The target is a protein from the bacterium Pseudomonas otitidis, annotated as a nucleotide excision repair protein; the sequence used may be only one domain of it. Nucleotide excision repair is a pathway that cuts damaged stretches out of DNA. The binder is a nanobody, a single antibody domain that grips mostly with three loops, CDR1, CDR2 and CDR3.

Target sequence: MAPDIPQDEDERWEWVKYQLRTRGHSLAEVARRLGVSSAAVKNAKRQPYPRVERAIAALLELAPAQLWPERRHPTLGTTGPSTASNVRTTVASDEED

Starting nanobody: QVQLQESGGGLVEAGGSLRLSCLGSGLISDLLLMGWFRQAPGKEREFVASISSRRNRTNYADSVKGRFTISRDNAKNTVYLQMSSLKPEDTAVYYCAGTTTGFDEVWGQGTQVTVSS

Computed backbone of the complex, before any changes:
């Protein structure tokens, strides 16, 4: 059931591009829908970029943790949703546009 | 924007079962993906299970495979997490979450599950 996702960063990124294409999607679509450049989207290859990670994962019908098990996933407070970590990550990612 | 509300948490003995529910205030079929996360005291939140809107594709964390089942009932606008063979290490606050078409996250407030030995 679970897909056999490459563990290597370069192989995984090529796998992601292929899977998006076979489903009628693309990284260019991700860039357009998020309002960021294609270069900004490519930053998710090498480093955490939560909004891009969510977009790619959702289009592949996966949770981000399955694509990037080594990365931190959205951080919530002990009693419920928190925006602290996500806000800082989002701002940094937008600046790479 | 869809708002999510969890229910069904509680105290259960090890080996027992619970079913969590996540009710949406707007159509959950409009979310690309819905899922469950959990956070135990002193630990980071972790992914538990997800289900996609388009193909009902389900995914599970390794720690819950074979014991938990995620499902969706669009007529009741609800996602369920059926938990079986519960262990003390499953004790956590369980959060329902979804991904919008704009790729934003929406989260519920959480429901406590406590598994006693």
């Amino acid at each position: 059931m679970a897909p056999d996702i490459p563990q290597d960063e370069d192989e995984r990124w090529e796998w992601v591009k292929y899977q998006l294409r076979t489903r009628g999607h693309s990284l260019a679509e991700v860039a357009r829908r998020l309002g960021v450049s294609s270069a900004a989207v490519k930053n998710a290859k090498r480093q955490p970029y939560p909004r891009v990670e969510r977009a790619i994962a959702a289009l592949l019908e996966l949770a981000p943790a399955q694509l990037w098990p080594e990365r931190r996933h959205p951080t919530l407070g002990t009693t419920g949703p928190s925006t602290a970590s996500n806000v800082r990550t989002t701002v940094a990612s937008d600046e790479e546009d | 924007q869809v708002q999510l509300q969890e229910s069904g948490g509680g105290l259960v003995e090890a080996g027992g079962s619970l079913r969590l529910s996540c009710l949406g205030s707007g159509l959950i079929s409009d979310l690309l993906l819905m899922g469950w996360f959990r956070q135990a005291p002193g630990k980071e939140r972790e992914f538990v299970a997800s289900i996609s809107s388009r193909r009902n594709r389900t995914n599970y964390a390794d720690s819950v495979k074979g014991r938990f089942t995620i499902s969706r009932d669009n007529a009741k606008n609800t996602v369920y997490l059926q938990m079986s063979s519960l262990k003390p290490e499953d004790t956590a606050v369980y959060y329902c979450a979804g991904t919008t078409t704009g790729f934003d996250e929406v989260w519920g407030q959480g429901t406590q599950v406590t598994v006693s030995s």

Residues are numbered sequentially along each chain. The site on the target combines three kinds of surface: a greasy patch around Leu34, Ala55, Ala58 and Leu59; several positively charged arginines, including Arg23, Arg33, Arg51 and Arg54; and a stretch from Glu61 to Gln66 that mixes one acid with greasy and polar groups. Each structure here is a model, and each change in binding was predicted, not measured.

The first mutant combined L32F in CDR1 with F103I in CDR3. In the starting design, which was the first parent sequence, Leu32 packed against the target's Ala58. Phe103 sat on the greasy patch, touching Arg33, Leu34, Ala55, Ala58 and Leu59, while its backbone hydrogen-bonded to Arg54. Together, L32F/F103I appears strongly detrimental to predicted binding. The model no longer settled on a clear pose, so there are no new contacts to read. One possible reason is that isoleucine, smaller than phenylalanine and without its flat ring, covers the patch less well. The parent sequence stayed as it was.

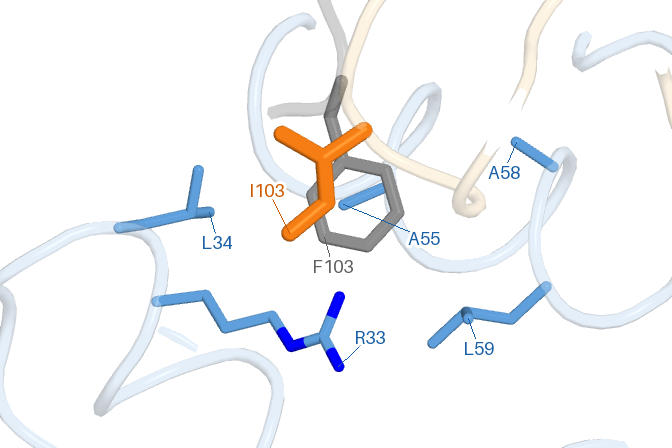
F103I in close-up, with the old side chain in gray, the new one in orange and the target's Arg33, Leu34, Ala55, Ala58 and Leu59 in blue. These views use one predicted model apiece and draw its polar contacts as dashes; a bond that most other predictions lack is treated as absent in the text.

The next mutant paired N59G in CDR2 with F103H. Asn59 used its side chain to hydrogen-bond to Gln66 and to the backbone of Glu61 on the target, and Phe103 covered the greasy patch as before. The N59G/F103H variant of the binder is predicted to lose a great deal of affinity. Again no reliable pose emerged. Histidine is more polar than phenylalanine, which probably suits a greasy surface less, though the glycine may share the blame. The parent sequence was kept.

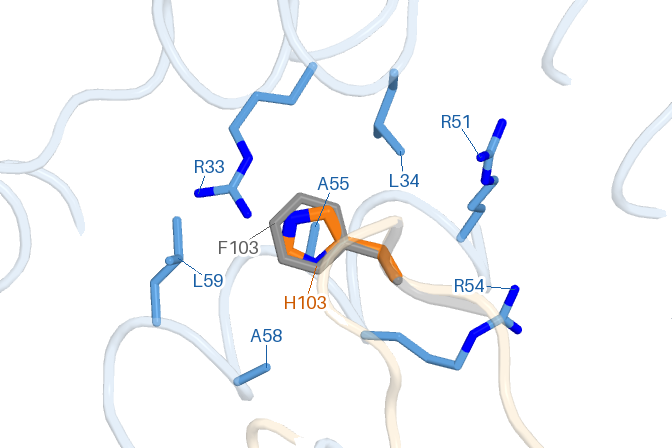
F103H laid onto the earlier design's pose, near the target's Arg33, Leu34, Arg51, Arg54, Ala55, Ala58 and Leu59.

R55G/R57G removed two CDR2 arginines. Both lay near the target's Arg23, a like charge. Arg55 also formed a salt bridge with Glu61, while Arg57 packed on Leu62 and its side chain hydrogen-bonded to the backbone of Leu60. Swapped into the parent sequence, the R55G/R57G change is predicted to impair binding to the target severely. The model gave no dependable placement. Glycine has no side chain with which to answer Glu61's charge, a likely part of the loss, but the pair can't be separated here. The parent sequence was unchanged.

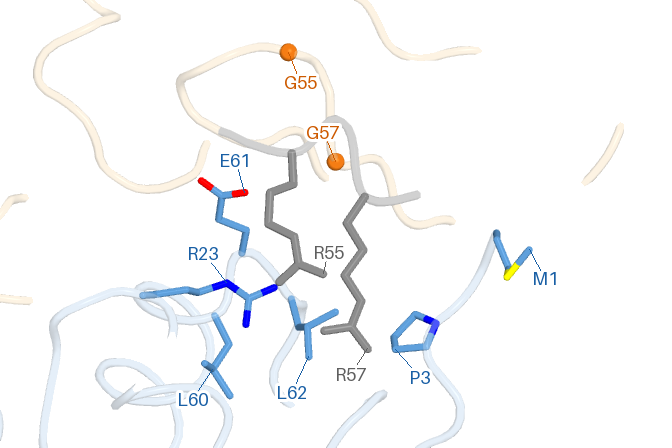
R55G and R57G, with the target's Met1, Pro3, Arg23, Leu60, Glu61 and Leu62.

The S52R/D104E mutant touched CDR2 and CDR3. Ser52 hydrogen-bonded to the target's Glu61 and packed on it; Asp104 made a salt bridge with Arg51. S52R/D104E appears strongly detrimental to predicted binding, and the binder's position became unclear. Charge alone doesn't explain this, since arginine could attract Glu61 and glutamate keeps aspartate's charge. Both new side chains are longer, however, so a lack of room is a reasonable guess. The parent sequence carried on.

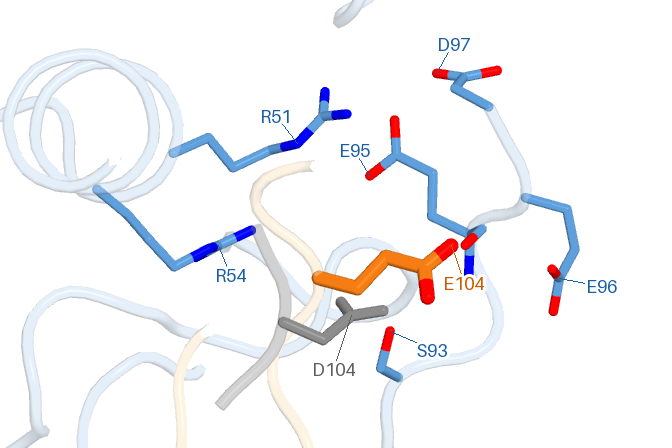
D104E, shown with the target's Arg51, Arg54, Ser93, Glu95, Glu96 and Asp97.

T101I/F103L/D104K changed three CDR3 positions. Thr101 hydrogen-bonded to the target's Arg33 through its backbone, Phe103 filled its place on the greasy patch, and Asp104 paired with Arg51. The T101I/F103L/D104K variant of the binder is predicted to lose much of its affinity, with no settled pose. Lysine would put a positive charge where a negative one had faced Arg51, so repulsion probably contributed. The other two swaps can't be cleared, and the parent sequence stayed in place.

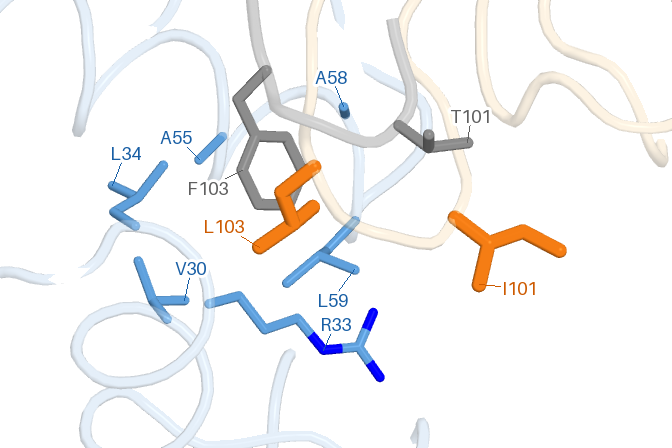
T101I and F103L, with the target's Val30, Arg33, Leu34, Ala55, Ala58 and Leu59.

R57V/T101Q came next. Arg57 still sat near the target's Arg23 while reaching Leu60 and Leu62, and Thr101 still offered its backbone to Arg33. Swapped into the parent sequence, the R57V/T101Q change is predicted to boost binding to the target. The pose shifted: Val57 packed on Glu61, and Gln101 made only slight contact with Arg33. Losing the like charge beside Arg23 may have helped, although the two swaps were not tested apart. This mutant became the new parent sequence.

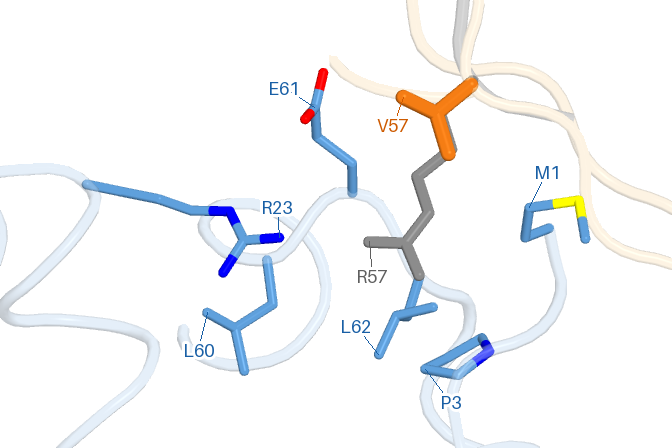
R57V, with the target's Met1, Pro3, Arg23, Leu60, Glu61 and Leu62.

L33M/M34V/E105Y was built on that new parent. There, Leu33 packed on the target's Glu61, Leu62 and Ala63, Met34 had no steady contact with the target, and Glu105 packed on Arg54. L33M/M34V/E105Y appears beneficial to predicted binding. In a shifted pose, Met33 packed on Ala58 and Glu61, Val34 still touched nothing on the target, and Tyr105 lay against Arg54. Elsewhere, the binder's Asp104 gained a salt bridge with Arg54, while Arg45 and Trp107 lost their packing on Leu76. Tyrosine's ring can stack against an arginine, which may be part of the gain. This mutant became the parent sequence.

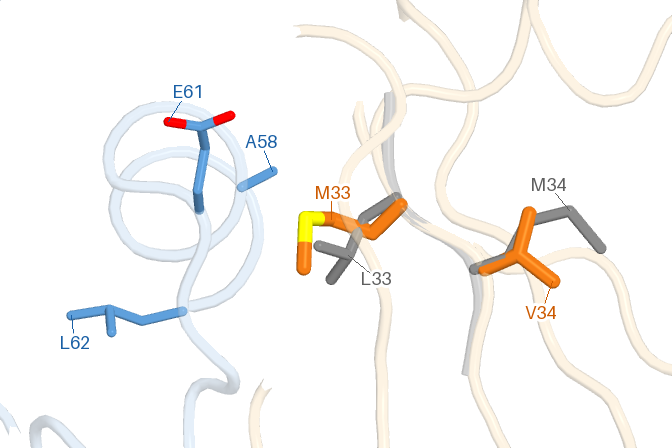
L33M and M34V, the old binder laid onto the new pose, with the target's Ala58, Glu61 and Leu62.

L32G/N59Y returned to two familiar positions. Leu32 packed on the target's Ala58; Asn59 packed on Leu62 and Gln66 and hydrogen-bonded to Gln66 and the backbone of Glu61. The L32G/N59Y variant of the binder is predicted to lose a large share of its affinity, and the model found no convincing arrangement. Glycine has no side chain to cover Ala58, a plausible cost, though the much bulkier tyrosine may matter as well. The parent sequence held.

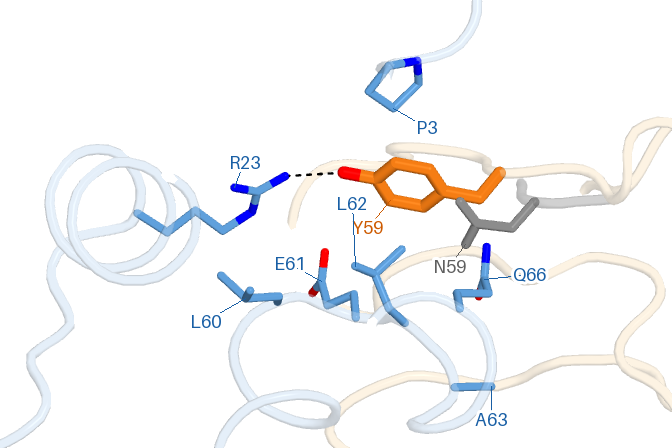
N59Y, with the target's Pro3, Arg23, Leu60, Glu61, Leu62, Ala63 and Gln66.

L32F/Q101V followed. Leu32 packed on Ala58 of the target, and Gln101 now hydrogen-bonded to Arg33 through both its backbone and its side chain. Swapped into the parent sequence, the L32F/Q101V change is predicted to impair binding to the target heavily. Phe32 still reached Ala58, but Val101 scarcely met Arg33, and Met33 lost its contact with Ala58 as the pose moved. Valine's side chain can't form hydrogen bonds, which probably explains some of the drop. The parent sequence remained.

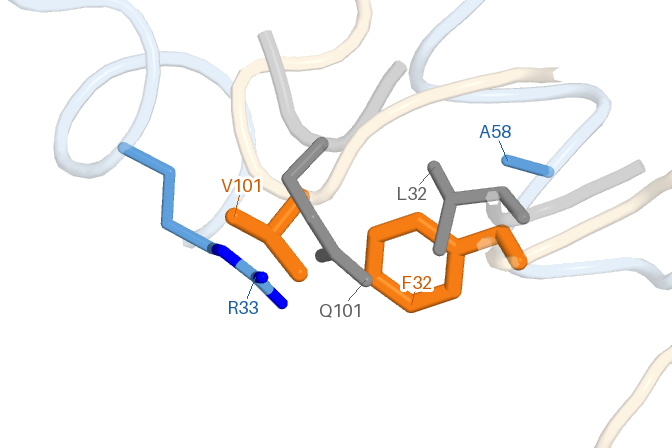
L32F and Q101V, with the target's Arg33 and Ala58.

D104S/Y105F altered neighbors in CDR3. Asp104 bridged to the target's Arg51 and Arg54, with a like charge nearby on Asp97, and Tyr105 packed on Arg54. D104S/Y105F appears strongly detrimental to predicted binding. No trustworthy pose was left. Serine is neutral and can't replace aspartate's attraction to two arginines, a likely factor. The parent sequence was retained.

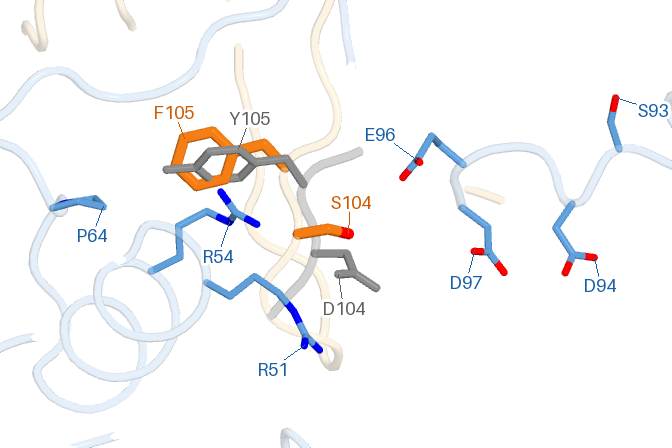
D104S and Y105F, with the target's Arg51, Arg54, Pro64, Ser93, Asp94, Glu96 and Asp97.

R54S/Y105F kept the tyrosine-to-phenylalanine swap but moved its partner to CDR2. The binder's own Arg54 only grazed the target's Arg23 and Glu61, while Tyr105 packed on the target's Arg54. The R54S/Y105F variant of the binder is predicted to lose affinity, though less drastically than many of the mutants above. Ser54 gained a hydrogen bond to Glu61 and Phe105 kept its packing, but in the shifted pose Asp104 lost its salt bridge with the target's Arg54. That lost charge pairing may outweigh the new bond. The parent sequence was kept.

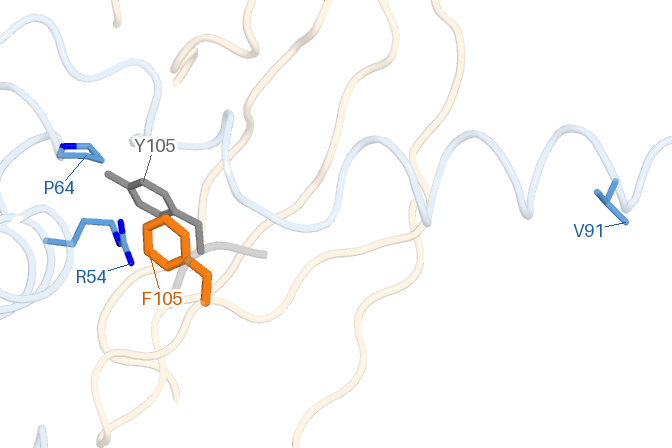
Y105F, with the target's Arg54, Pro64 and Val91.

S52D/R54F stayed within CDR2. Ser52 hydrogen-bonded to the target's Glu61 and packed on it, and the binder's Arg54 made its glancing contacts with Arg23 and Glu61. Swapped into the parent sequence, the S52D/R54F change is predicted to weaken binding to the target greatly, with no stable pose. Aspartate beside Glu61 places two negative charges close together, so repulsion is a fair suspicion. The parent sequence did not change.

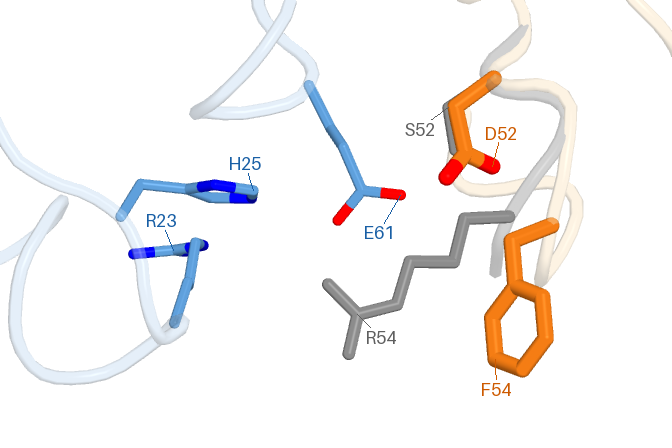
S52D and R54F laid onto the earlier design's pose, with the target's Arg23, His25 and Glu61.

F103L/Y105L exchanged two CDR3 rings for leucines. Phe103 covered the greasy patch, and Tyr105 packed on the target's Arg54. F103L/Y105L appears strongly detrimental to predicted binding. Leu103 still touched Val30, Arg33, Leu34, Ala55 and Leu59 but not Ala58, and Leu105 reached Arg54 and Leu76. Leu32 also came away from Ala58, and Asn59 from Gln66. Leucine is greasy but has no aromatic ring, which may be what these places lacked. The parent sequence stood.

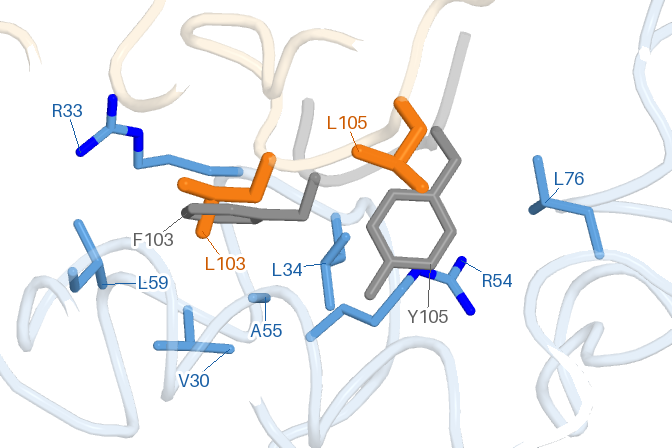
F103L and Y105L, with the target's Val30, Arg33, Leu34, Arg54, Ala55, Leu59 and Leu76.

G102I/D104P/Y105D reworked the same loop. Gly102 brushed Leu34 and Arg51 of the target, Asp104 bridged to Arg51 and Arg54, and Tyr105 packed on Arg54. The G102I/D104P/Y105D variant of the binder is predicted to lose most of its advantage in affinity, and its pose could not be pinned down. Proline carries no charge to offer the arginines, one likely cause among three swaps. The parent sequence was untouched.

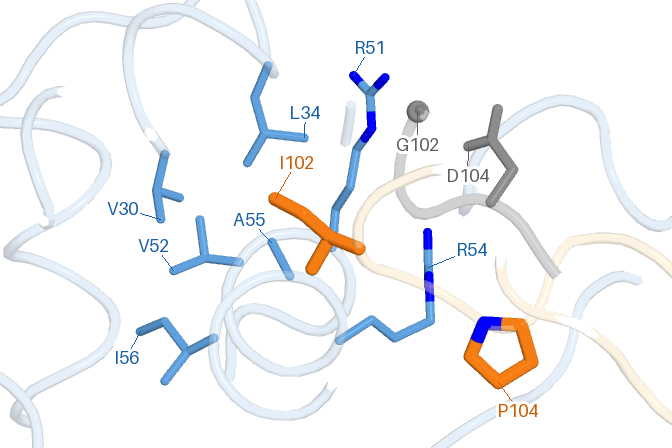
G102I and D104P laid onto the earlier design's pose, with the target's Val30, Leu34, Arg51, Val52, Arg54, Ala55 and Ile56.

V57Y/G102D/D104N spanned CDR2 and CDR3. Val57 packed on the target's Glu61, Gly102 lay lightly against Leu34 and Arg51, and Asp104 held its two salt bridges. Swapped into the parent sequence, the V57Y/G102D/D104N change is predicted to impair binding to the target markedly. Tyr57 kept the contact with Glu61, and Asp102 gained a backbone hydrogen bond to Arg51, but Asn104 hardly met either arginine. Asparagine is neutral, so the missing salt bridges are a likely cause. The parent sequence continued.

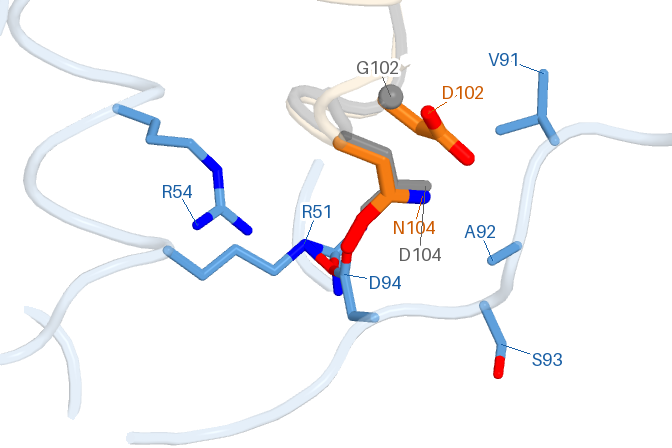
G102D and D104N, with the target's Arg51, Arg54, Val91, Ala92, Ser93 and Asp94.

M33V/Q101R/Y105E came next. Met33 packed on the target's Ala58 and Glu61, Gln101 hydrogen-bonded to Arg33, and Tyr105 packed on Arg54. M33V/Q101R/Y105E appears strongly detrimental to predicted binding. Val33 and Glu105 kept their predecessors' packing, and Arg101 kept only the backbone hydrogen bond, while Asp104 lost its salt bridge with Arg54. An arginine at 101 puts like charges together at Arg33, which may have hurt. The parent sequence was preserved.

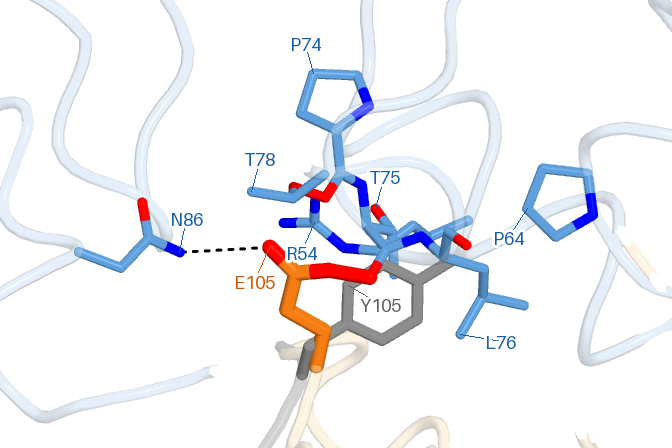
Y105E, with the target's Arg54, Pro64, Pro74, Thr75, Leu76, Thr78 and Asn86.

S50F/N59T modified CDR2. Ser50 had no steady contact with the target, while Asn59 packed on Leu62 and Gln66 and hydrogen-bonded to Gln66 and the backbone of Glu61. The S50F/N59T variant of the binder is predicted to gain affinity. Phe50 packed on Ala63, and Thr59 kept everything but the bond to Glu61. Phe47 and the backbone of Tyr60 picked up contacts with Gln66, while Arg55 lost a backbone hydrogen bond to Glu61. The large, greasy Phe50 probably helps by covering surface that serine left bare. This mutant became the parent sequence.

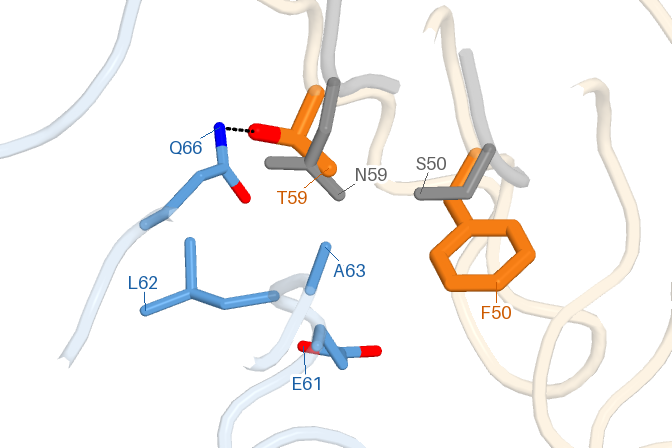
S50F and N59T, with the target's Glu61, Leu62, Ala63 and Gln66.

M33G/Q101R/Y105E was made from that parent. Met33 packed on the target's Ala58 and Glu61, Gln101 hydrogen-bonded to Arg33, and Tyr105 packed on Arg54. Swapped into the parent sequence, the M33G/Q101R/Y105E change is predicted to impair binding to the target badly. Gly33 touched nothing, and Arg101 kept only its backbone bond. Glu105 did form a salt bridge with Arg54, but Asp104 lost its own. With no side chain, glycine can't replace methionine's packing, a probable share of the loss. The parent sequence remained S50F/N59T.

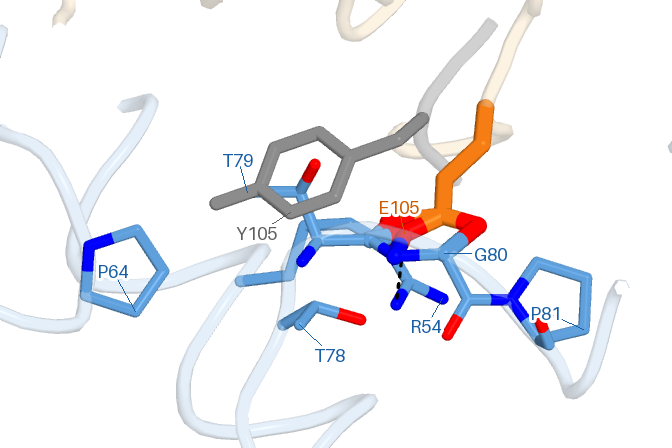
Y105E, with the target's Arg54, Pro64, Thr78, Thr79, Gly80 and Pro81.

The best design overall is therefore the S50F/N59T mutant, which also carries R57V, T101Q, L33M, M34V and E105Y. It is predicted to bind far better than the starting nanobody.

Best design: QVQLQESGGGLVEAGGSLRLSCLGSGLISDLLMVGWFRQAPGKEREFVAFISSRRNVTTYADSVKGRFTISRDNAKNTVYLQMSSLKPEDTAVYYCAGTTQGFDYVWGQGTQVTVSS

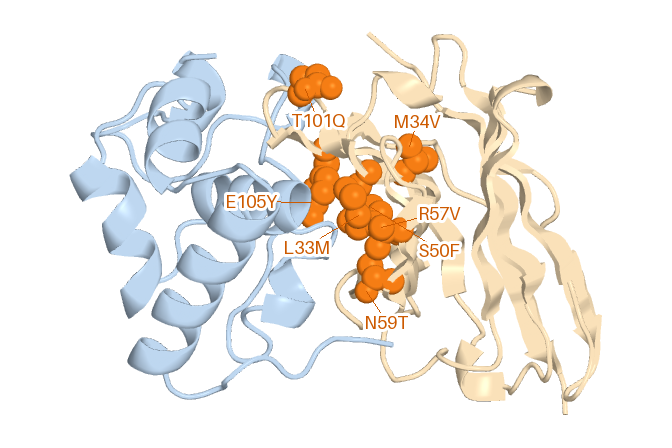
The whole complex, with the target in pale blue, the binder in pale orange and the side chains that differ from the start as orange spheres.

What does this target want from a binder? At 103, the predictions favor phenylalanine on the greasy patch: isoleucine, histidine and leucine all fared much worse, though always alongside other swaps. At 104, they favor aspartate facing Arg51 and Arg54. Neutral or positive replacements lost heavily, and so did the longer glutamate, again always in company. At 105, tyrosine against Arg54 looks best so far. Phenylalanine, leucine and acidic residues there all came in losing combinations, even when glutamate formed a salt bridge.

Around Glu61, a small polar serine at 52 and an arginine at 55 fit the modelled contacts, although Arg55 was only tested together with Arg57. Valine at 57 avoids crowding Arg23 with another positive charge. Position 59 seems to want a modest polar side chain that can reach Gln66, and position 50 a large greasy one against Ala63. In CDR1, leucine at 32 and methionine at 33 cover Ala58. At 101, glutamine, which can hydrogen-bond to Arg33, is favored over valine or arginine.

The things to avoid are extra positive charge near the target's arginines, extra negative charge beside Glu61, and glycine where a side chain does the packing. Most swaps were tested in groups, so these are leanings rather than rules, and single swaps would be the way to firm them up.